# Antibody Fv variants against a YCII-related domain-containing protein

Target, a YCII-related domain-containing protein: MKYVLYYQSAPDVLEKAPIHGPAHRAYWREFLKNGSLLMIGPFANPEEGAMGIFTTREAAEAFAKEDPFVLNGVVTNWLVREWCECVIPE

Starting Fv, numbered sequentially along each chain: VH: QVQLVESGGGVVQPGGSLRLSCAASGFTFKKYAMHWVRQVPGKGLEWVAIIFQSGKHKYYADSVQGRFTISRDNSKKTLFLRMNSLRAEDTAVYYCAKADRYFLYLDYWGQGTLVTVSS VL: DIQMTQSPSTLSASVGDRVTITCRASQGIDIFLAWYQQKPGKAPKLLIYKASNLESGVPSRFSGSGSGTEFTLTITSLQPEDFATYYCQQTDPRSTFGQGTKVEIK

Predicted structure:
């Protein structure tokens, strides 16, 4: 069981995301380091949004609440979905 | 196809001013950040400045801060670099470069325009 | 600012050789590193973005790897057209380039 954090991009995401990128990356490094964040990135068209894959719902929600992208309006909304992975990479 | 064409280079005296232009075509100009990068002939690349899509957010290399101004006109699809208080060390080929949509890598470059600062 | 240090500064090689160029960042940059190729009298060309992704049209003999502070560009079988200068770059949003690595004919 994994937990997918989905972000909805703001209309001006292409400008705001690089500007707030350094703070966002510093923030995600703490979650990568403790193992709660597994993967993160925007969709190929970042105007469509972004996602992150977490090991717990609590980590995903805690991440979103203090993420510089949320706090600075790079993204306008977020939600967490439970993901039942059927293939586990080696 | 993406094209970037720089113009406005030339010979100028120390302390002088020059304005470079970059005409863009083949992409939606207003959706991308734009860069200036320079290269002294026979030397390495030096990033100069970036301007974001709205024109409101700009960053400069320390070597040019306070002397150079980057600007853009989205309706004319043109990038500018105004260079004031020019010094000999500003002599270089100046490249206009397009950022990728999100990560700011320089996926398309112009052919450059030469600026020579000499007495 | 983040300093980017390339090594070696110059590399002599023959056609068919495997060459490796390294780039070190003064602080962690995750995978946000690009590699550029520049031939004399030409503008630089993007080869690799996000440390390991080949730009469209770049031959598969080019590969990139690394994360954090240490990165490599590898050419697995050097071709005549690969003799050029290579630059690494980070962006934050203030960008910095490495000093360059010139790959020359031995």
């Amino acid at each position: 069981m994994k937990y997918v954090l989905y972000y909805q991009s703001a209309p001006d995401v292409l400008e705001k995301a690089p500007i707030h990128g350094p703070a966002h990356r510093a923030y995600w490094r703490e979650f990568l380091k403790n193992g709660s964040l597994l993967m993160i990135g925007p969709f190929a068209n970042p105007e469509e949004g972004a996602m992150g894959i977490f090991t717990t719902r609590e980590a995903a929600e805690a991440f979103a609440k203090e993420d510089p992208f949320v706090l600075n309006g790079v993204v306008t909304n977020w939600l967490v979905r439970e993901w039942c992975e059927c293939v586990i990479p080696e | 196809q993406v094209q970037l064409v720089e113009s406005g280079g030339g010979v100028v005296q120390p302390g002088g001013s020059l304005r470079l232009s970059c005409a863009a075509s083949g992409f939606t100009f207003k959706k991308y950040a734009m860069h200036w990068v320079r290269q002294v002939p026979g030397k390495g690349l030096e990033w100069v400045a970036i301007i974001f899509q709205s024109g409101k957010h700009k960053y400069y290399a320390d070597s040019v801060q306070g002397r150079f101004t980057i600007s853009r006109d989205n309706s004319k699809k043109t990038l500018f670099l105004r260079m004031n208080s020019l010094r000999a060390e500003d002599t270089a080929v100046y490249y206009c470069a397009k950022a990728d949509r999100y990560f700011l890598y320089l996926d398309y470059w112009g052919q450059g325009t030469l600026v020579t600062v000499s007495s | 600012d983040i300093q980017m240090t390339q090594s070696p500064s110059t590399l002599s090689a023959s056609v068919g050789d495997r060459v490796t160029i390294t780039c070190r960042a003064s602080q962690g940059i995750d995978i946000f590193l690009a590699w550029y190729q520049q031939k004399p009298g030409k503008a630089p060309k993007l080869l690799i973005y996000k440390a390991s992704n080949l730009e469209s049209g770049v031959p598969s003999r080019f590969s990139g790897s690394g994360s954090g502070t240490e990165f490599t560009l590898t050419i697995t079988s050097l071709q005549p057209e690969d003799f050029a200068t290579y630059y690494c770059q980070q962006t934050d949003p203030r960008s910095t380039f490495g000093q360059g690595t010139k790959v020359e004919i031995k």

All structures and binding outcomes below were predicted by computer rather than measured.

## Heavy-chain F52N

Heavy-chain F52N, in CDR-H2, was predicted to diminish binding sharply. In the starting sequence, Phe52 lay against Glu15, Pro18 and Ile19 on a target helix, whereas the variant could not be placed reliably on the target. A small, polar asparagine probably could not cover this largely nonpolar patch as the aromatic ring had.

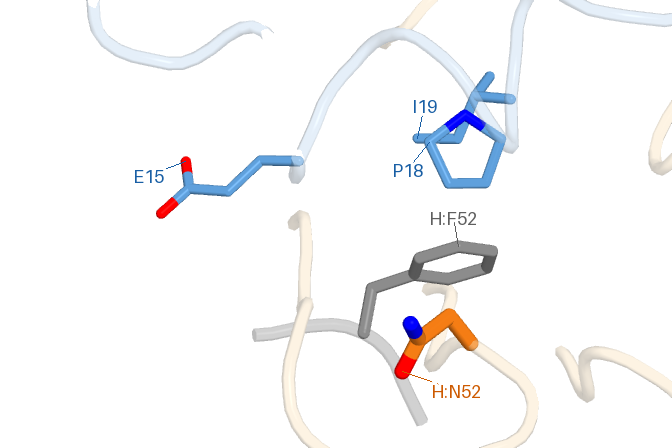
Heavy-chain F52N beside target Glu15, Pro18 and Ile19, with the old side chain gray, the new one orange and target residues blue. Each close-up shows one of several predicted models, with close polar atoms joined by dashes; only those that persist from model to model count as bonds in the text.

## Heavy-chain F52R and light-chain D30Q

Together, heavy-chain F52R and light-chain D30Q ranked far worse than the parent sequence. No dependable binding geometry emerged. The changes removed both the ring covering target Pro18 and Ile19 and the CDR-L1 charge that had paired with target Arg29, and their effects could not be separated.

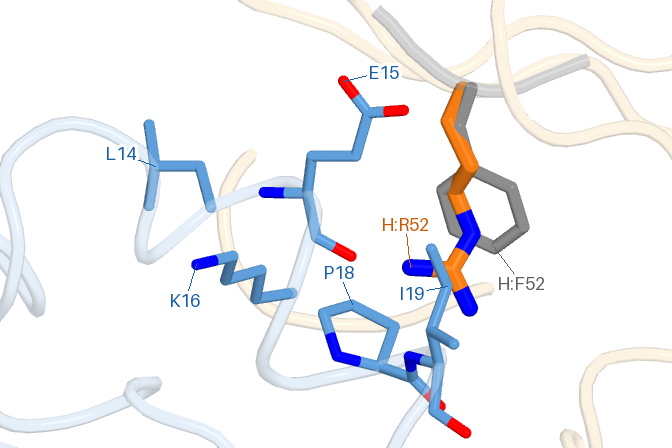
Heavy-chain F52R, superimposed on the parent pose, near target Leu14, Glu15, Lys16, Pro18 and Ile19.

## Heavy-chain F52D, R101T and Y102G

Combining heavy-chain F52D, R101T and Y102G gave a large predicted loss. The position of the Fv was again uncertain. In the parent's CDR-H3, Arg101 had touched target Leu14 and Pro46, and Tyr102 had rested on Ala17, Pro42 and Pro46. Removing two aromatic rings while introducing an acid near target Glu15 offered several plausible causes.

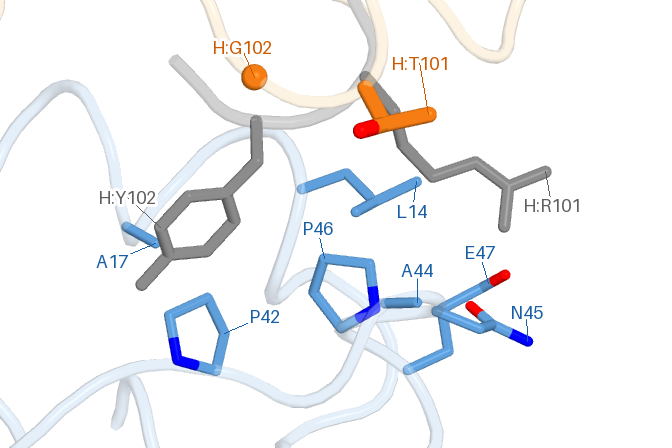
Heavy-chain Y102G and R101T, superimposed on the parent pose, near target Leu14, Ala17, Pro42, Pro46 and Glu47.

## Heavy-chain F103R

Heavy-chain F103R, in CDR-H3, was expected to reduce affinity. Phe103 had made a nonpolar contact with Pro42 on a target strand. The arginine instead brought a positive charge close to target Arg25, and heavy-chain Tyr102 lost touch with target Ala17. Repulsion and poorer packing probably both contributed, and the starting sequence remained the parent.

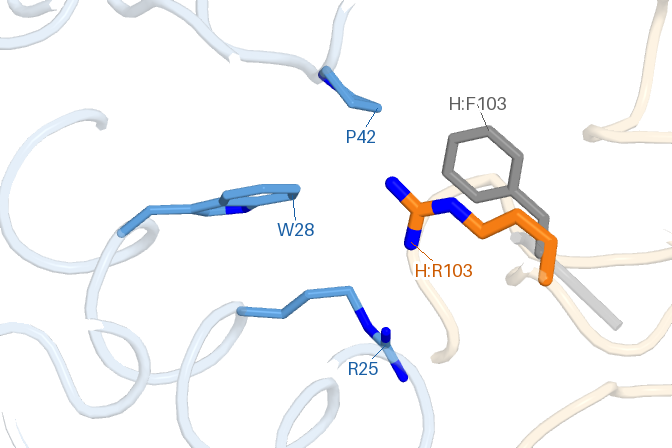
Heavy-chain F103R with target Arg25, Trp28 and Pro42.

## Light-chain P93L

Light-chain P93L, in CDR-L3, ranked better and became the parent sequence. Pro93 had sat against target Pro22, while the leucine only grazed Pro18, Ile19 and Pro22. Light-chain Phe32 also lost its contact with target Trp28. Leucine is chemically suited to such a nonpolar surface, but these contacts did not explain the gain.

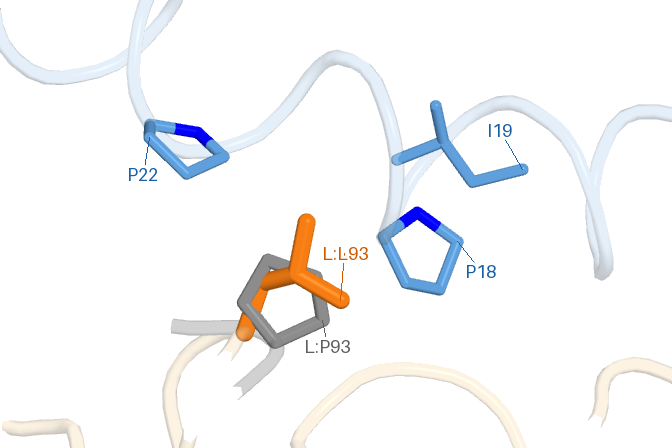
Light-chain P93L with target Pro18, Ile19 and Pro22.

## Heavy-chain F52N and Y102H with light-chain F32Y

The variant carrying heavy-chain F52N and Y102H with light-chain F32Y was markedly inferior by the score. It had no well-defined pose. Heavy-chain Tyr102 had covered the target around Pro42 and Pro46, and light-chain Phe32 had leaned on target Arg25. Because F52N alone had caused a similar loss, little could be learned about the other two changes.

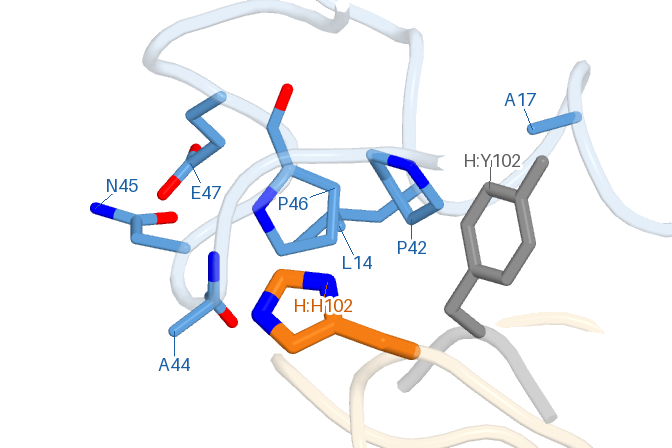
Heavy-chain Y102H, superimposed on the parent pose, near target Leu14, Ala17, Pro42, Pro46 and Glu47.

## Heavy-chain R101N

Heavy-chain R101N was predicted to boost binding and was carried forward. Both the old and the new side chain contacted target Leu14, so the contacts gave no clear reason. One possibility was that a shorter, neutral residue maintained this packing without having to accommodate a long, charged side chain beside a leucine.

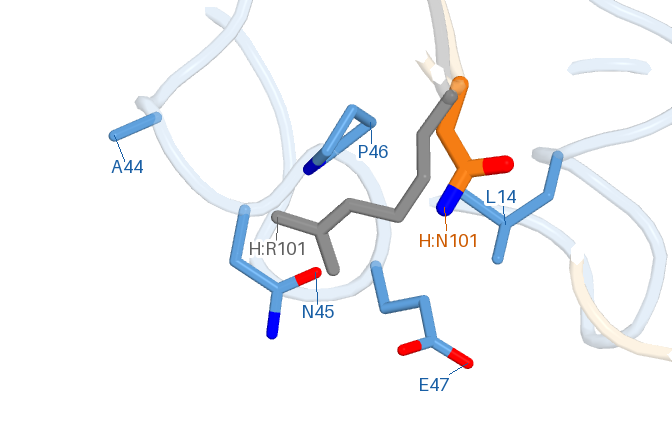
Heavy-chain R101N near target Leu14, Ala44, Asn45, Pro46 and Glu47.

## Heavy-chain K31R and light-chain L93P

Pairing heavy-chain K31R with the light-chain reversion L93P produced a predicted gain, and both changes entered the parent sequence. In CDR-H1, arginine preserved the salt bridge that Lys31 had by then formed with target Glu47. Light-chain Leu93 had touched target Ile19 and Pro22 in this parent, and the restored proline kept the Pro22 contact. Light-chain Asp30 also gained a salt bridge to target Arg25.

Arginine can engage a carboxylate through several hydrogen bonds, which may have helped, but neither change was tested alone in this background. The earlier advantage of leucine therefore could not be assumed to be general.

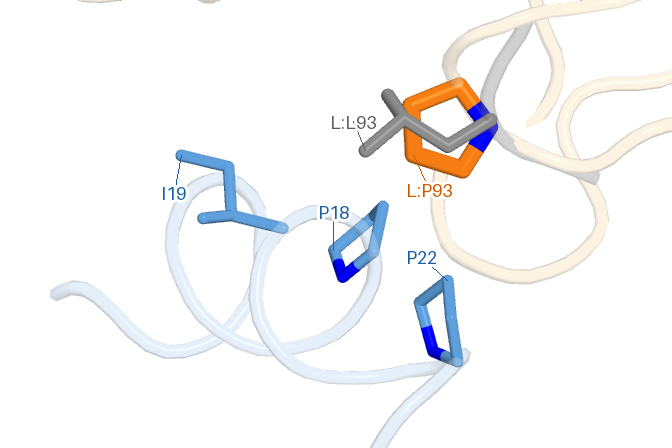
Light-chain L93P with target Pro18, Ile19 and Pro22.

## Heavy-chain H57D

With heavy-chain H57D, in CDR-H2, predicted binding was essentially unchanged, and the parent was kept. His57 had hydrogen-bonded to target Glu15 and touched Ile19. The aspartate retained the Ile19 contact but placed like charges close together, and light-chain Asp30 lost its bridge to target Arg25. The contacts looked less favorable than the outcome, suggesting that the histidine's hydrogen bond was dispensable.

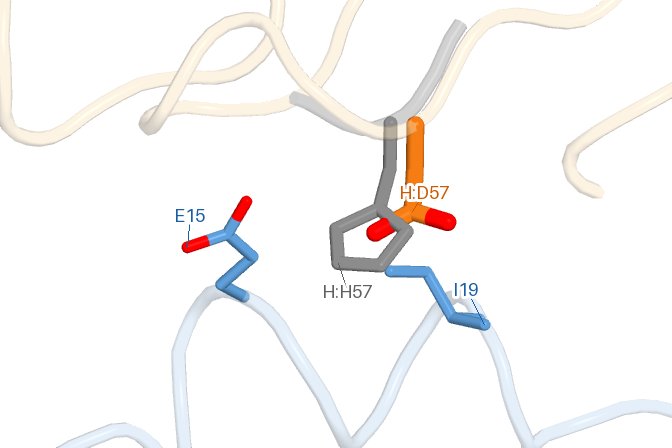
Heavy-chain H57D with target Glu15 and Ile19.

## Heavy-chain N101G and F103Y

Heavy-chain N101G and F103Y together ranked worse than the parent sequence. Where Asn101 had packed against target Leu14, glycine merely brushed Leu14 and Pro18. Tyr103 still met target Pro42, as the phenylalanine had. Lost packing or a more flexible loop might explain the result, although a cost from the added hydroxyl could not be excluded.

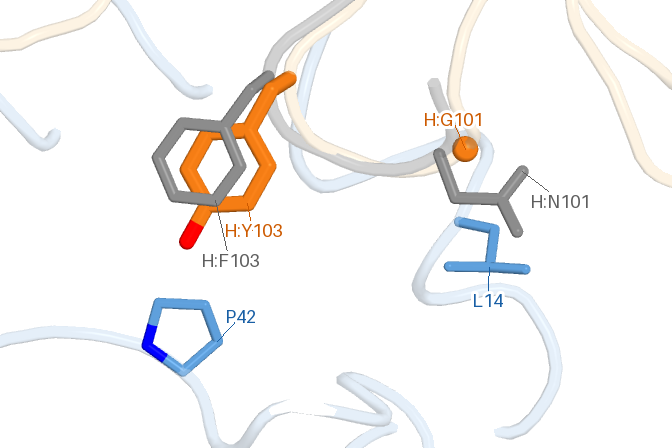
Heavy-chain N101G and F103Y with target Leu14 and Pro42.

## Heavy-chain F52Y, S54Q and L104F

Heavy-chain F52Y, S54Q and L104F were jointly expected to reduce affinity severely. The model found no convincing placement. In the parent, Ser54 had hydrogen-bonded to target Glu15 through both backbone and side chain, while Phe52 and Leu104 had each contacted target Pro18. All three replacements were larger, so crowding against this helix was plausible, but no single change could be blamed.

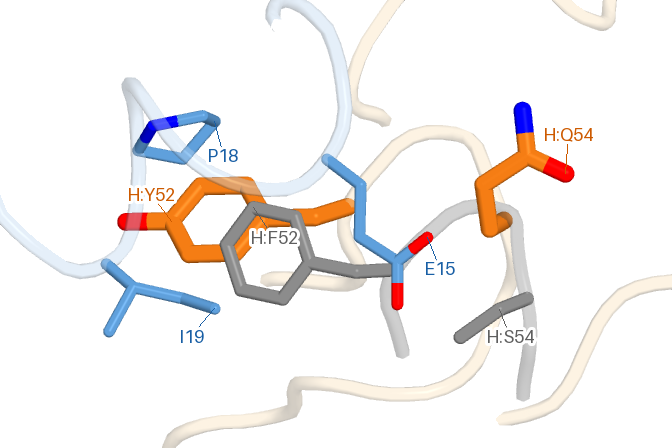
Heavy-chain F52Y and S54Q, superimposed on the parent pose, near target Glu15, Pro18 and Ile19.

## Light-chain F32V

A large predicted loss followed light-chain F32V, in CDR-L1. The valine still touched target Arg25, while the contact with target Pro22 shifted from light-chain Pro93 to Asp92. An aromatic face can lie along an arginine and interact with its positive charge, which a small branched side chain cannot reproduce. The ring may also have supported the neighboring CDR-L3.

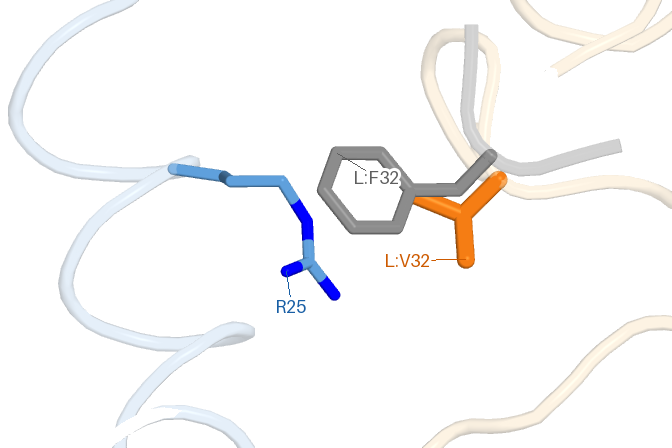
Light-chain F32V with target Arg25.

## Light-chain D92S

Light-chain D92S, in CDR-L3, ranked about level with the parent sequence and was not adopted. Asp92 had formed a salt bridge with target Arg25, whereas serine made only glancing contact with Pro22 and Arg25. The bridge from light-chain Asp30 to Arg25 disappeared too. Compared with F32V, this suggested that aromatic packing around that arginine mattered more than charge pairing.

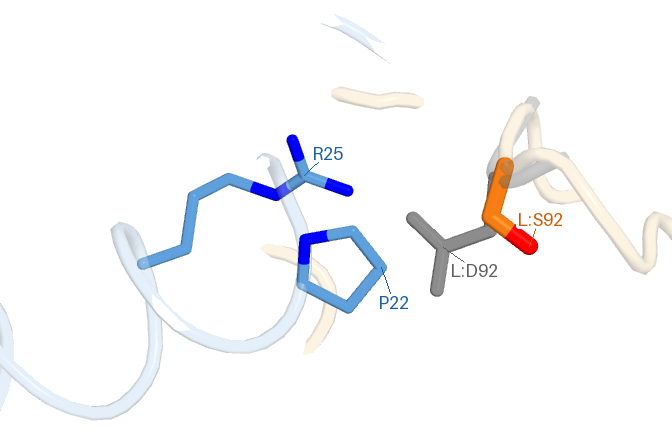
Light-chain D92S with target Pro22 and Arg25.

## Heavy-chain H57F and light-chain F32D

The combination of heavy-chain H57F and light-chain F32D was predicted to diminish binding greatly. Heavy-chain Phe57 rested against target Glu15 and Ile19 without the histidine's hydrogen bond. Light-chain Asp32 stayed in contact with target Arg25 and added a salt bridge to it. However, heavy-chain Phe103 left target Pro42, and the hydrogen bonds from the light-chain Gly28 backbone to target Arg29 and from light-chain Asp30 to target Trp28 were lost.

Given the result with F32V, removal of the light-chain ring was the likelier cause, although this variant did not isolate it.

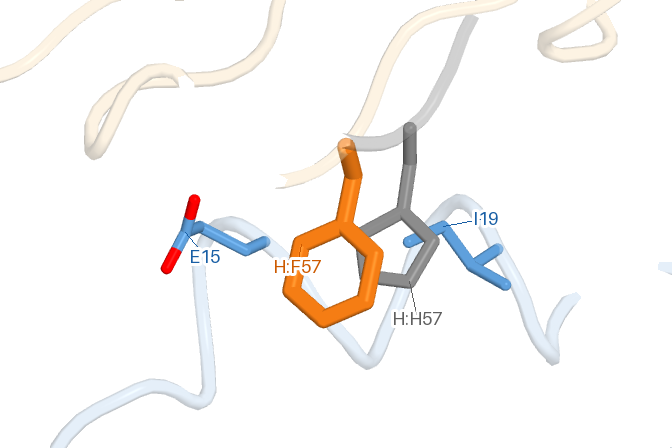
Heavy-chain H57F with target Glu15 and Ile19.

## Heavy-chain H57D with light-chain L33F and S95T

Heavy-chain H57D with light-chain L33F and S95T was superior by the score, and all three changes were retained. Heavy-chain Asp57 again touched target Ile19 and lay near the like-charged Glu15. Light-chain positions 33 and 95, in CDR-L1 and CDR-L3, had no persistent target contact before or after, but light-chain Asp92 gained a contact with target Pro22. Since H57D alone had been neutral, the light-chain changes may have helped indirectly by adjusting the loops, individually or in combination with it.

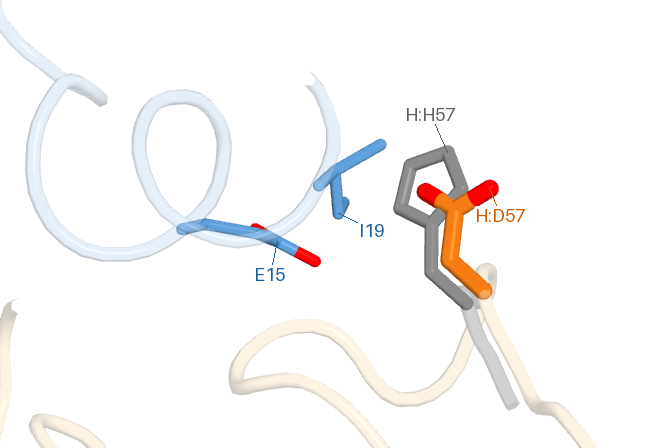
Heavy-chain H57D with target Glu15 and Ile19.

## Final design and target preferences

This last variant was the best overall, ranking far better than the starting sequence, with a confidently modelled interface. It carried heavy-chain K31R, H57D and R101N and light-chain L33F and S95T.

Final sequence: VH: QVQLVESGGGVVQPGGSLRLSCAASGFTFKRYAMHWVRQVPGKGLEWVAIIFQSGKDKYYADSVQGRFTISRDNSKKTLFLRMNSLRAEDTAVYYCAKADNYFLYLDYWGQGTLVTVSS VL: DIQMTQSPSTLSASVGDRVTITCRASQGIDIFFAWYQQKPGKAPKLLIYKASNLESGVPSRFSGSGSGTEFTLTITSLQPEDFATYYCQQTDPRTTFGQGTKVEIK

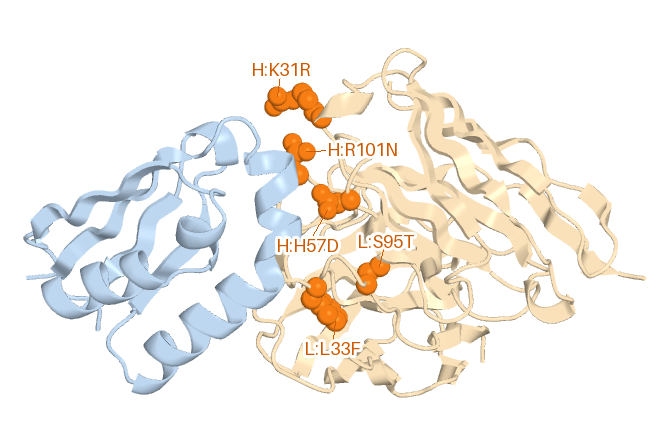
The final complex, with the target pale blue, the Fv pale orange and side chains differing from the start shown as orange spheres.

The predictions favored phenylalanine at two positions above all: heavy-chain 52, over target Glu15, Pro18 and Ile19, and light-chain 32, against target Arg25 and Trp28. Every variant altering either ranked far worse, although only F52N and F32V were tested singly.

In CDR-H3, the favored arrangement had a compact, neutral Asn101 beside target Leu14, aromatic Tyr102 and Phe103 around target Pro42, and Leu104 on target Pro18. Tyr102 also reached target Ala17, Pro46 and Phe69.

The best design surrounded this packing with polar contacts, whose individual value was mostly untested. Heavy-chain Gln53 and Ser54 hydrogen-bonded to the target's Leu14 backbone and Glu15, respectively, heavy-chain Arg31 paired with target Glu47, and light-chain Gly28 and Asp30 engaged target Arg29. Heavy-chain 57 tolerated aspartate, and light-chain 92 tolerated serine.

The predictions argued against shrinking either key phenylalanine, placing a positive charge at heavy-chain 103 near target Arg25, and, less certainly, trading aromatic packing for a salt bridge or enlarging several residues at once around target Glu15 and Pro18.